The target is a CUB domain-containing protein.

Target sequence: MSVFSIGSEFCFRNFTSPSGVIESPGFPDKYPHNLECSYIIITPPHMDVTLTFLTFDLENDPLLSGEGDCKYDWLDVWDGLPQVGPLIGRYCGTKIPPEIKSSSGLLSLSFHTDMAVAKDGFSARYNMTHKEVSDSK

Starting minibinder sequence: MISKKELKRFKKVFPILSKYEEKLKNGEDLSEEEVAEVIKELAKNPAVLAMMVPAEHRIEIIELIGEVFNSKSPEAVKEFIKRFFKMIEEKEKQ

Modelled complex:
């Protein structure tokens, strides 16, 4: 019975800086198997956050699209906290996910890997910007 | 205020946290094995814990969870449990 619980690794990171880079564990080397990682970007109330993927290579069945149709490894992006806020998208494969914007104060990534072949993973940059732009001079 | 329905749901999802909160209330300490159990449970759904506290405490809970994973120390785990349940208790009294 305890044999079936062996192998999962967990990580949790939060990000409060105005900008930063989020990378899969081991980047730029291949990511570990059996991961469950959460990345929480905490955004001040008067700011928006933009997430831009620089690289992206997660294992998937070559016959699947890799957008919401992921079989082995995936990265979920949530507008809010994982499993709580709306899911913006589930990504895998080699197609770089689109740029993601959020105004809700929290933007989260959940990274899942299985026991199968690992790939180079991902790297993404986030930047916070003010929600309102004054036109007055 | 946390409802009785929310508390029952919490104990279903986070049984280890509930168990060791009771133990700490009784003045008992946690063994290394028990600390490891808490860390493993936190890793499953850390974000859900943040949603259970009043919104003004949410960032503090996220930071405490981060410290637990960064240090993996008994002190960080005990501090998280004590602060988390205190925040839930404060919400209930509103």
């Amino acid at each position: 019975m305890s044999v079936f619980s062996i192998g999962s690794e967990f990580c949790f990171r939060n990000f409060t800086s105005p900008s930063g880079v989020i990378e899969s564990p081991g980047f730029p080397d291949k990511y570990p198997h059996n991961l469950e990682c959460s990345y929480i970007i905490i955004t001040p109330p008067h700011m928006d956050v933009t997430l831009t993927f620089l690289t992206f290579d997660l294992e998937n069945d070559p016959l699947l699209s890799g957008e919401g149709d992921c079989k082995y490894d995936w990265l979920d992006v949530w507008d809010g906290l994982p499993q709580v806020g709306p899911l913006i998208g589930r990504y895998c494969g080699t197609k770089i996910p689109p740029e993601i914007k959020s105004s809700s104060g929290l933007l989260s990534l959940s990274f899942h890997t299985d026991m199968a072949v690992a790939k180079d993973g991902f790297s993404a940059r986030y930047n916070m910007t003010h929600k309102e732009v004054s036109d007055s001079k | 205020m946390i409802s009785k329905k929310e508390l029952k749901r919490f104990k279903k999802v986070f049984p280890i946290l509930s168990k060791y909160e009771e133990k700490l209330k009784n003045g008992e300490d946690l063994s290394e094995e028990e600390v490891a159990e808490v860390i493993k449970e936190l890793a499953k759904n850390p974000a859900v814990l943040a949603m259970m506290v009043p919104a003004e405490h949410r960032i503090e809970i996220i930071e405490l969870i981060g410290e637990v994973f960064n240090s993996k120390s008994p002190e960080a785990v005990k501090e998280f449990i004590k602060r988390f349940f205190k925040m839930i208790e404060e919400k209930e009294k509103q």

All structures and binding effects described here come from computation, and none is a laboratory measurement.

Q: The first step edits the binder from K to R at position 72, a loop site with no steady hold on the target. What happens?

A: The modelled interface improves, and this design becomes the baseline. R72 hydrogen-bonds to the backbone of target F10, and binder I62 gains contact with target L81. Arginine's longer reach and several hydrogen-bond donors probably suit an exposed backbone carbonyl.

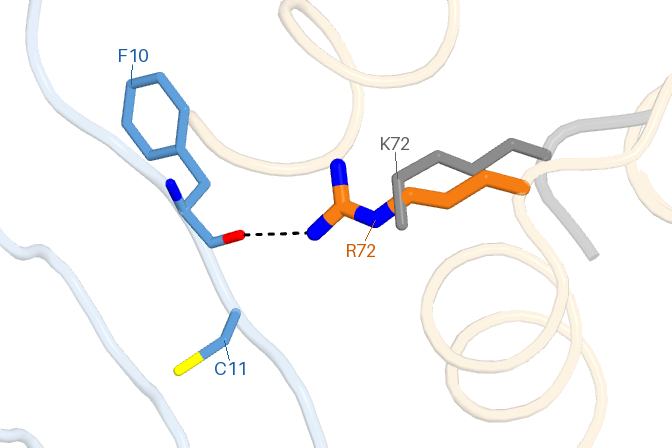
K to R at position 72 near target F10 and C11, with the old side chain gray, the new one orange and target residues blue. The close-ups each come from a single predicted structure, whose polar contacts are dashed; the discussion ignores those that don't recur across predictions.

Q: Binder I62, in helix 3, lies against target F12, I40, L81 and L106, and its backbone hydrogen-bonds to N14. What does I to V at position 62 do?

A: The modelled interaction gets weaker. Valine keeps target F12, I40 and the hydrogen bond but loses L81 and L106. One carbon shorter, it seems to underfill this hydrophobic patch.

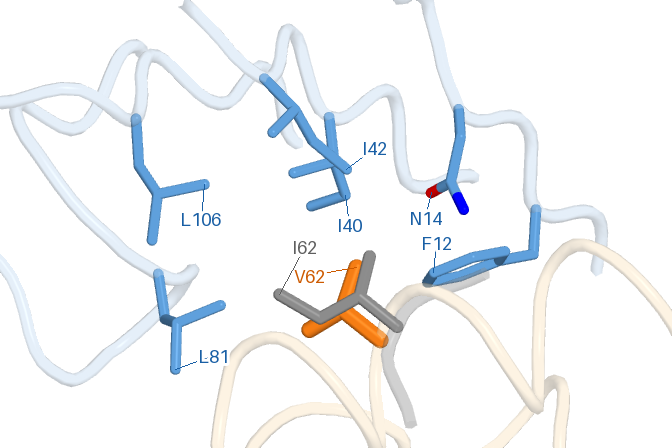
I to V at position 62, with target F12, N14, I40, L81 and L106.

Q: Binder P46, in helix 2, rests on target F12. How does P to V at position 46 fare?

A: It is predicted to boost binding greatly and joins R72 in the baseline. Valine still meets target F12, while binder A50 gains target L81 and binder I62 loses F12 and L81. Replacing proline restores a backbone NH and may let the helix settle better while keeping a compact nonpolar contact.

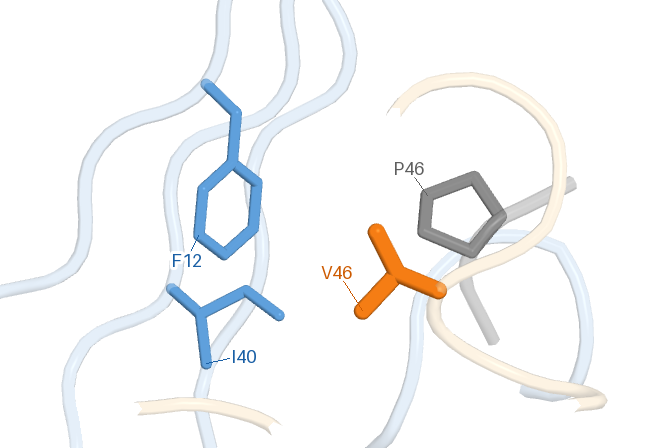
P to V at position 46, beside target F12 and I40.

Q: Binder K44, in helix 2, leans on target F10, while G66, in helix 3, only grazes target F12 and N14. What comes of K to M at position 44 with G to H at position 66?

A: The modelled interface deteriorates sharply, and the binder cannot be placed reliably. Histidine may crowd the space that glycine leaves open, but the two edits cannot be judged separately.

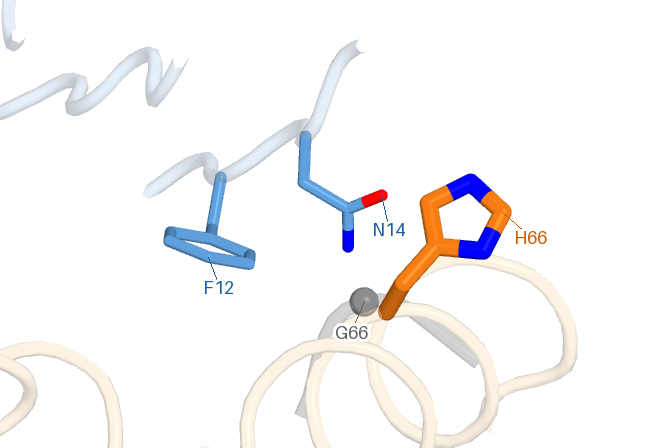
G to H at position 66, laid onto the earlier pose near target F12 and N14.

Q: With binder K44 against target F10, and I59 of helix 3 against target I42, what about K to L at position 44 plus I to G at position 59?

A: Predicted binding drops steeply, with no trustworthy pose. Glycine removes a hydrophobic side chain and tends to loosen helices, though the leucine could also contribute.

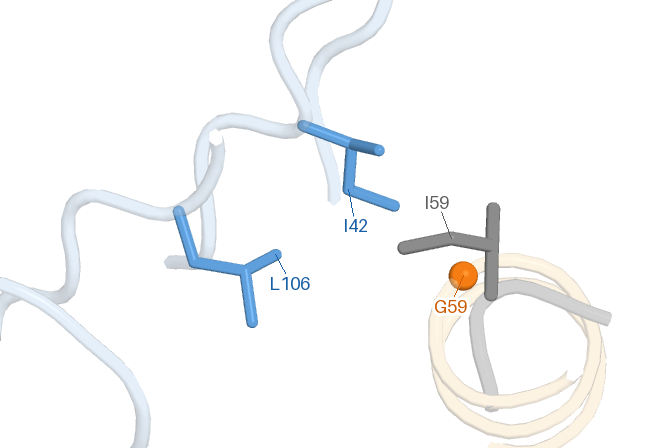
I to G at position 59, with target I42 and L106.

Q: Binder I62 now contacts target I40, I42 and L106, with its backbone bonded to N14, and binder K44 still meets F10. What follows K to I at position 44 and I to N at position 62?

A: The modelled interaction gets much weaker, and the binder docks differently. I44 just brushes target N14. N62 hydrogen-bonds to the backbone of target D79 and L81 and touches G80, V84 and G85. A polar amide plausibly suits the original hydrophobic patch poorly, although neither edit is isolated.

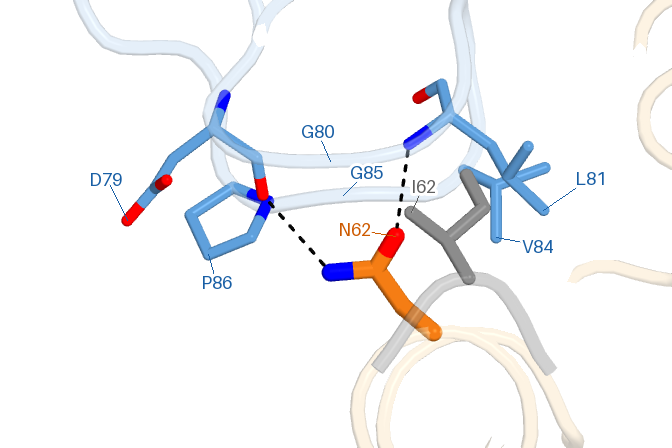
I to N at position 62, with the old binder laid onto the new pose near target D79, G80, L81, V84 and G85.

Q: Binder K40, in helix 2, touches target F10, and binder F69, in helix 3, covers target C11 and F12. How do K to M at position 40 and F to V at position 69 work out?

A: Together they are predicted to diminish binding greatly. M40 keeps target F10, but V69 reaches only F12. Losing the broad aromatic ring is a plausible cause, though methionine may share the responsibility.

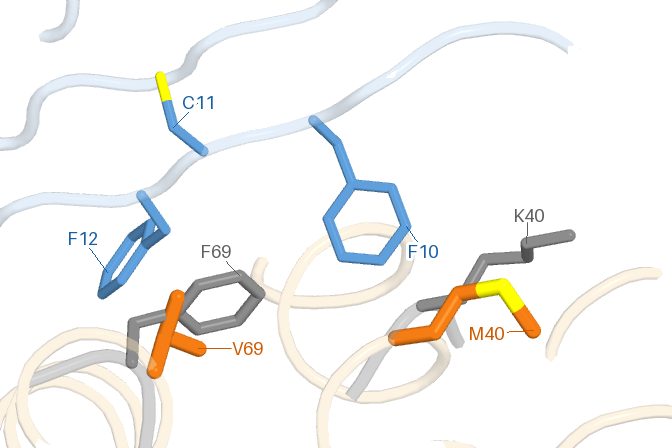
K to M at position 40 and F to V at position 69, with target F10, C11 and F12.

Q: Binder I59 sits against target I42. What is the effect of I to L at position 59?

A: The modelled interface deteriorates badly. Leucine still meets target I42, but binder A50 loses target L81. The two side chains are equal in size and similarly oily, so the position of the branch probably matters. The contacts alone hardly explain so large a drop.

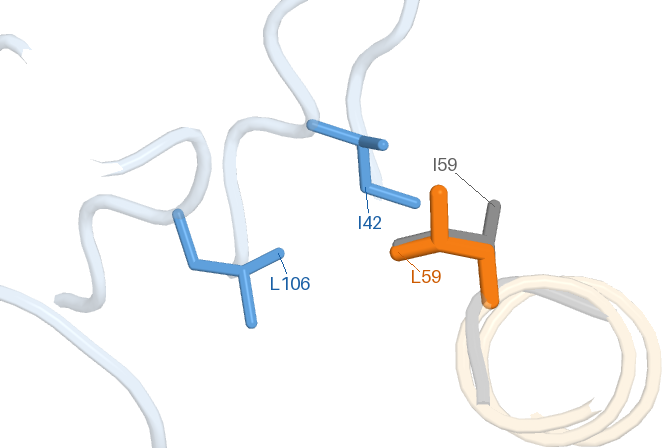
I to L at position 59, next to target I42 and L106.

Q: Binder G66 makes only faint contact with target F12 and N14. What does G to A at position 66 bring?

A: A far weaker modelled interaction. Alanine presses against both residues and binder I62 regains target F12, but the backbone hydrogen bond from I62 to target N14 disappears. Even a methyl group may prop the helix away from the strands.

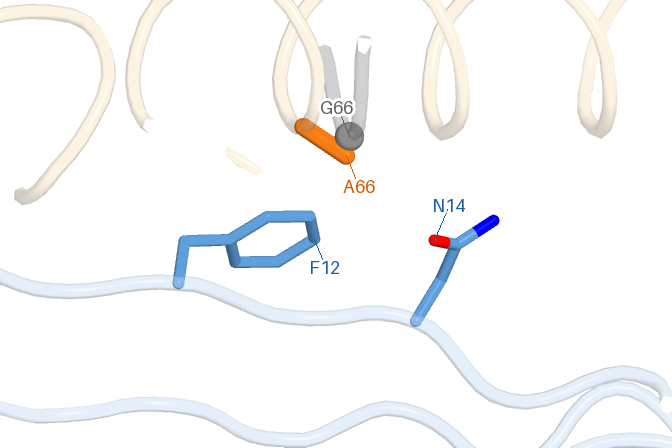
G to A at position 66, facing target F12 and N14.

Q: Binder I65, in helix 3, nestles against target F12. Where does I to M at position 65 lead?

A: Predicted binding falls a long way. Methionine only skims target F12, and binder F69 loses target C11. A flexible, unbranched chain probably supports the ring less firmly than isoleucine does.

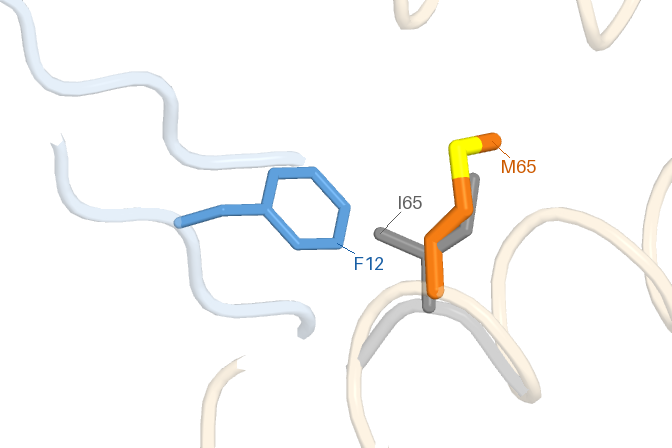
I to M at position 65, beside target F12.

Q: Binder M51, in helix 2, contacts target V84, and binder I59 contacts target I42. What if a step combines M to A at position 51 with I to M at position 59?

A: The modelled interface deteriorates severely, leaving the binder's placement uncertain. Shortening one hydrophobic contact while reshaping another may remove too much support, but each edit's share is unknown.

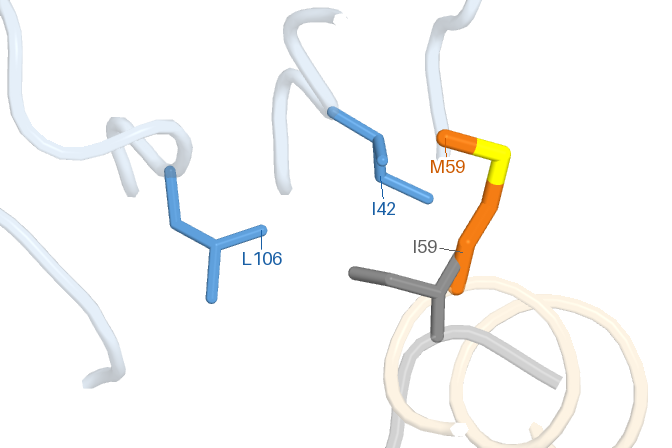
I to M at position 59, with target I42 and L106.

Q: Binder I59 and I65 meet target I42 and F12, respectively. How does the design respond to I to M at position 59 and I to M at position 65?

A: The pair is predicted to diminish binding heavily, and no dependable pose emerges. M65 is already costly alone, so this says little about M59 itself.

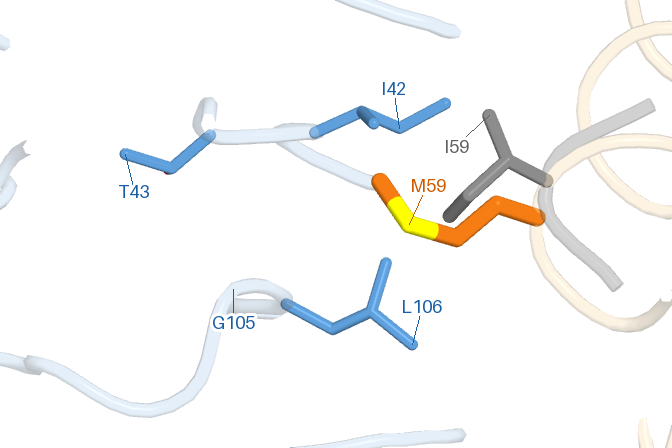
I to M at position 59, among target I42, T43, G105 and L106.

Q: Binder A47, in helix 2, lies on target L81 and P82, while S71, in helix 3, has no lasting target contact. What results from A to G at position 47 and S to T at position 71?

A: The modelled interaction gets stronger, and both edits enter the baseline. G47 lightly touches target L81, P82 and V84, T71 makes no steady contact, and binder I62 loses its backbone hydrogen bond to target N14. Glycine might give the target loop more room, but the contacts do not explain the gain, and neither edit can claim it alone.

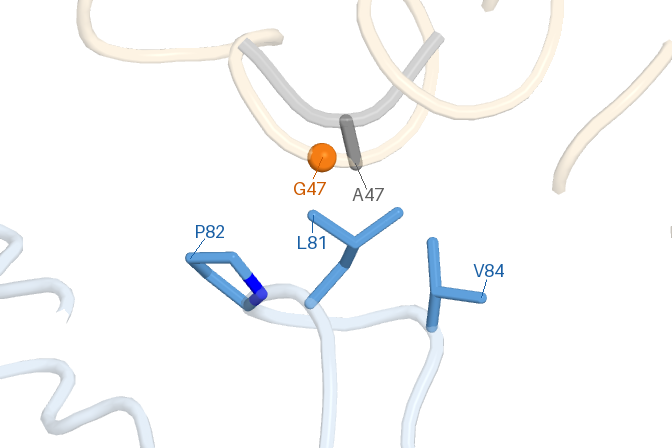
A to G at position 47, near target L81, P82 and V84.

Q: Binder V48, in helix 2, grazes target V84, and binder I59 still rests on target I42. What about V to T at position 48 with I to S at position 59?

A: The modelled interface deteriorates. T48 keeps the faint contact, while S59 scarcely reaches target I42. Lost hydrophobic contact is a likely factor, though the edits are not separated.

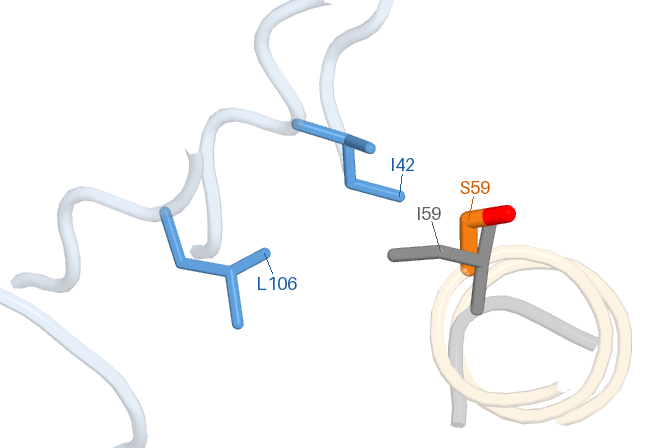
I to S at position 59, with target I42 and L106.

Q: Binder G66 remains in slight contact with target F12 and N14. What does G to W at position 66 do?

A: Predicted binding suffers greatly. Tryptophan spreads over target F12, R13 and N14, but binder K44 loses target F10. As with alanine, added bulk seems to disturb the fit nearby.

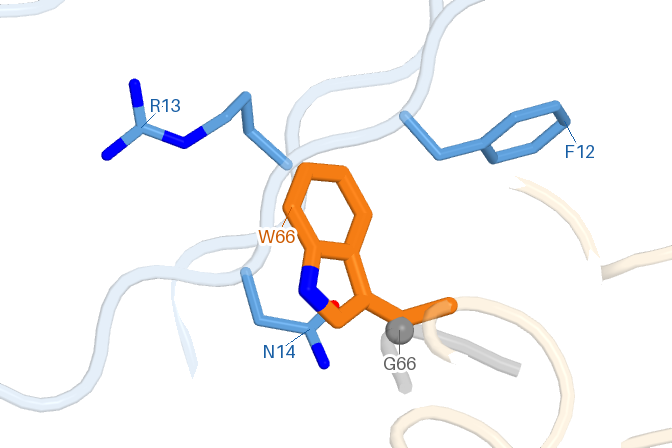
G to W at position 66, against target F12, R13 and N14.

Q: At that same binder glycine, just touching target F12 and N14, how does G to N at position 66 fare?

A: The modelled interaction gets far weaker, with no reliable placement. Small, bulky and polar replacements all lose ground here, suggesting there is no room for a side chain.

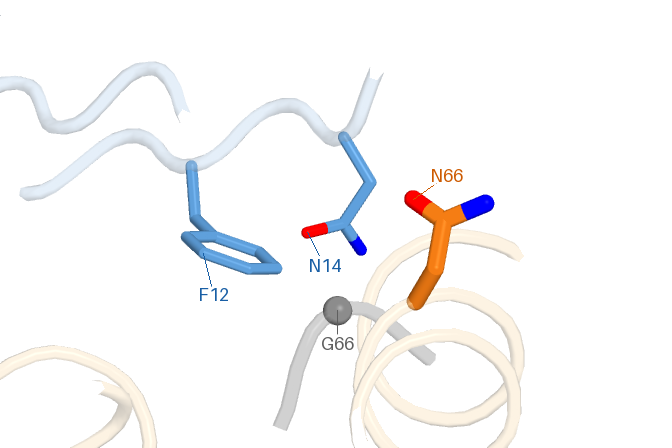
G to N at position 66, near target F12 and N14.

Q: Binder V46 now touches target F12 and P82. What happens with V to F at position 46?

A: The modelled interface deteriorates sharply. Phenylalanine adds target S38 and I40, and binder I62 regains target L81. However, binder K44, A50 and F69 lose target F10, L81 and C11, respectively. The ring probably acts as a wedge where valine fits snugly.

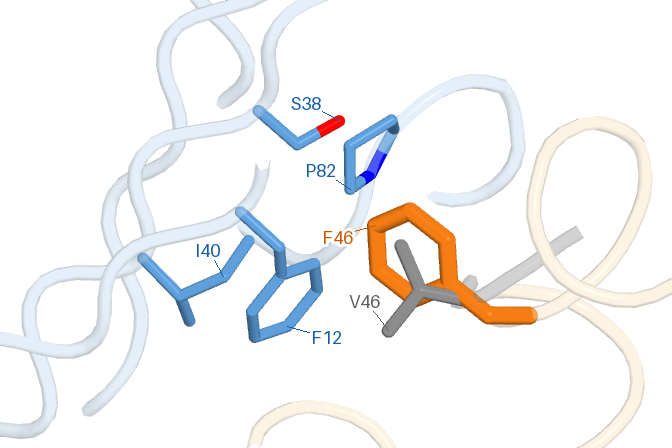
V to F at position 46, with target F12, S38, I40 and P82.

Q: Which design comes out best overall?

A: The baseline carrying V46, G47, T71 and R72, which has a confidently modelled interface and is predicted to bind far better than the start.

Final sequence: MISKKELKRFKKVFPILSKYEEKLKNGEDLSEEEVAEVIKELAKNVGVLAMMVPAEHRIEIIELIGEVFNTRSPEAVKEFIKRFFKMIEEKEKQ

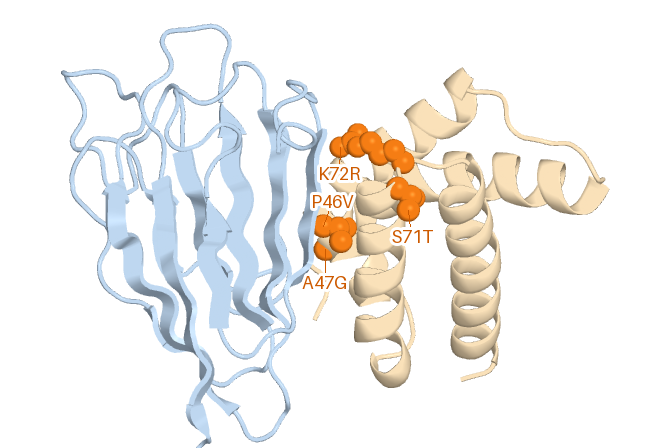
The whole final complex, with the target pale blue, the binder pale orange and side chains that differ from the start as orange spheres.

Q: What does this target want from a binder?

A: The predictions favor closely fitted nonpolar contacts on its strands. Target F12 is covered by compact, branched binder V46 and I65 and by aromatic F69. Binder I59 meets target I42, and I62 spans target N14, I40, I42 and L106, with isoleucine preferred at both positions. Target F10 is surrounded by binder K40, A43, K44 and F69, while R72 supplies hydrogen bonds to target S8 and the F10 backbone. Along the target loop, binder A50 meets L81, M51 and E6 meet V84, and R9 meets Q83.

The predictions also favor keeping glycine at binder position 66 and avoiding proline or a large ring at 46, leucine at 59, valine at 62 and methionine at 65. Evidence for the lysines, M51, F69, G47 and T71 comes only from paired edits and is less certain. Extra contacts from a larger side chain tend to come at the expense of the modelled fit elsewhere.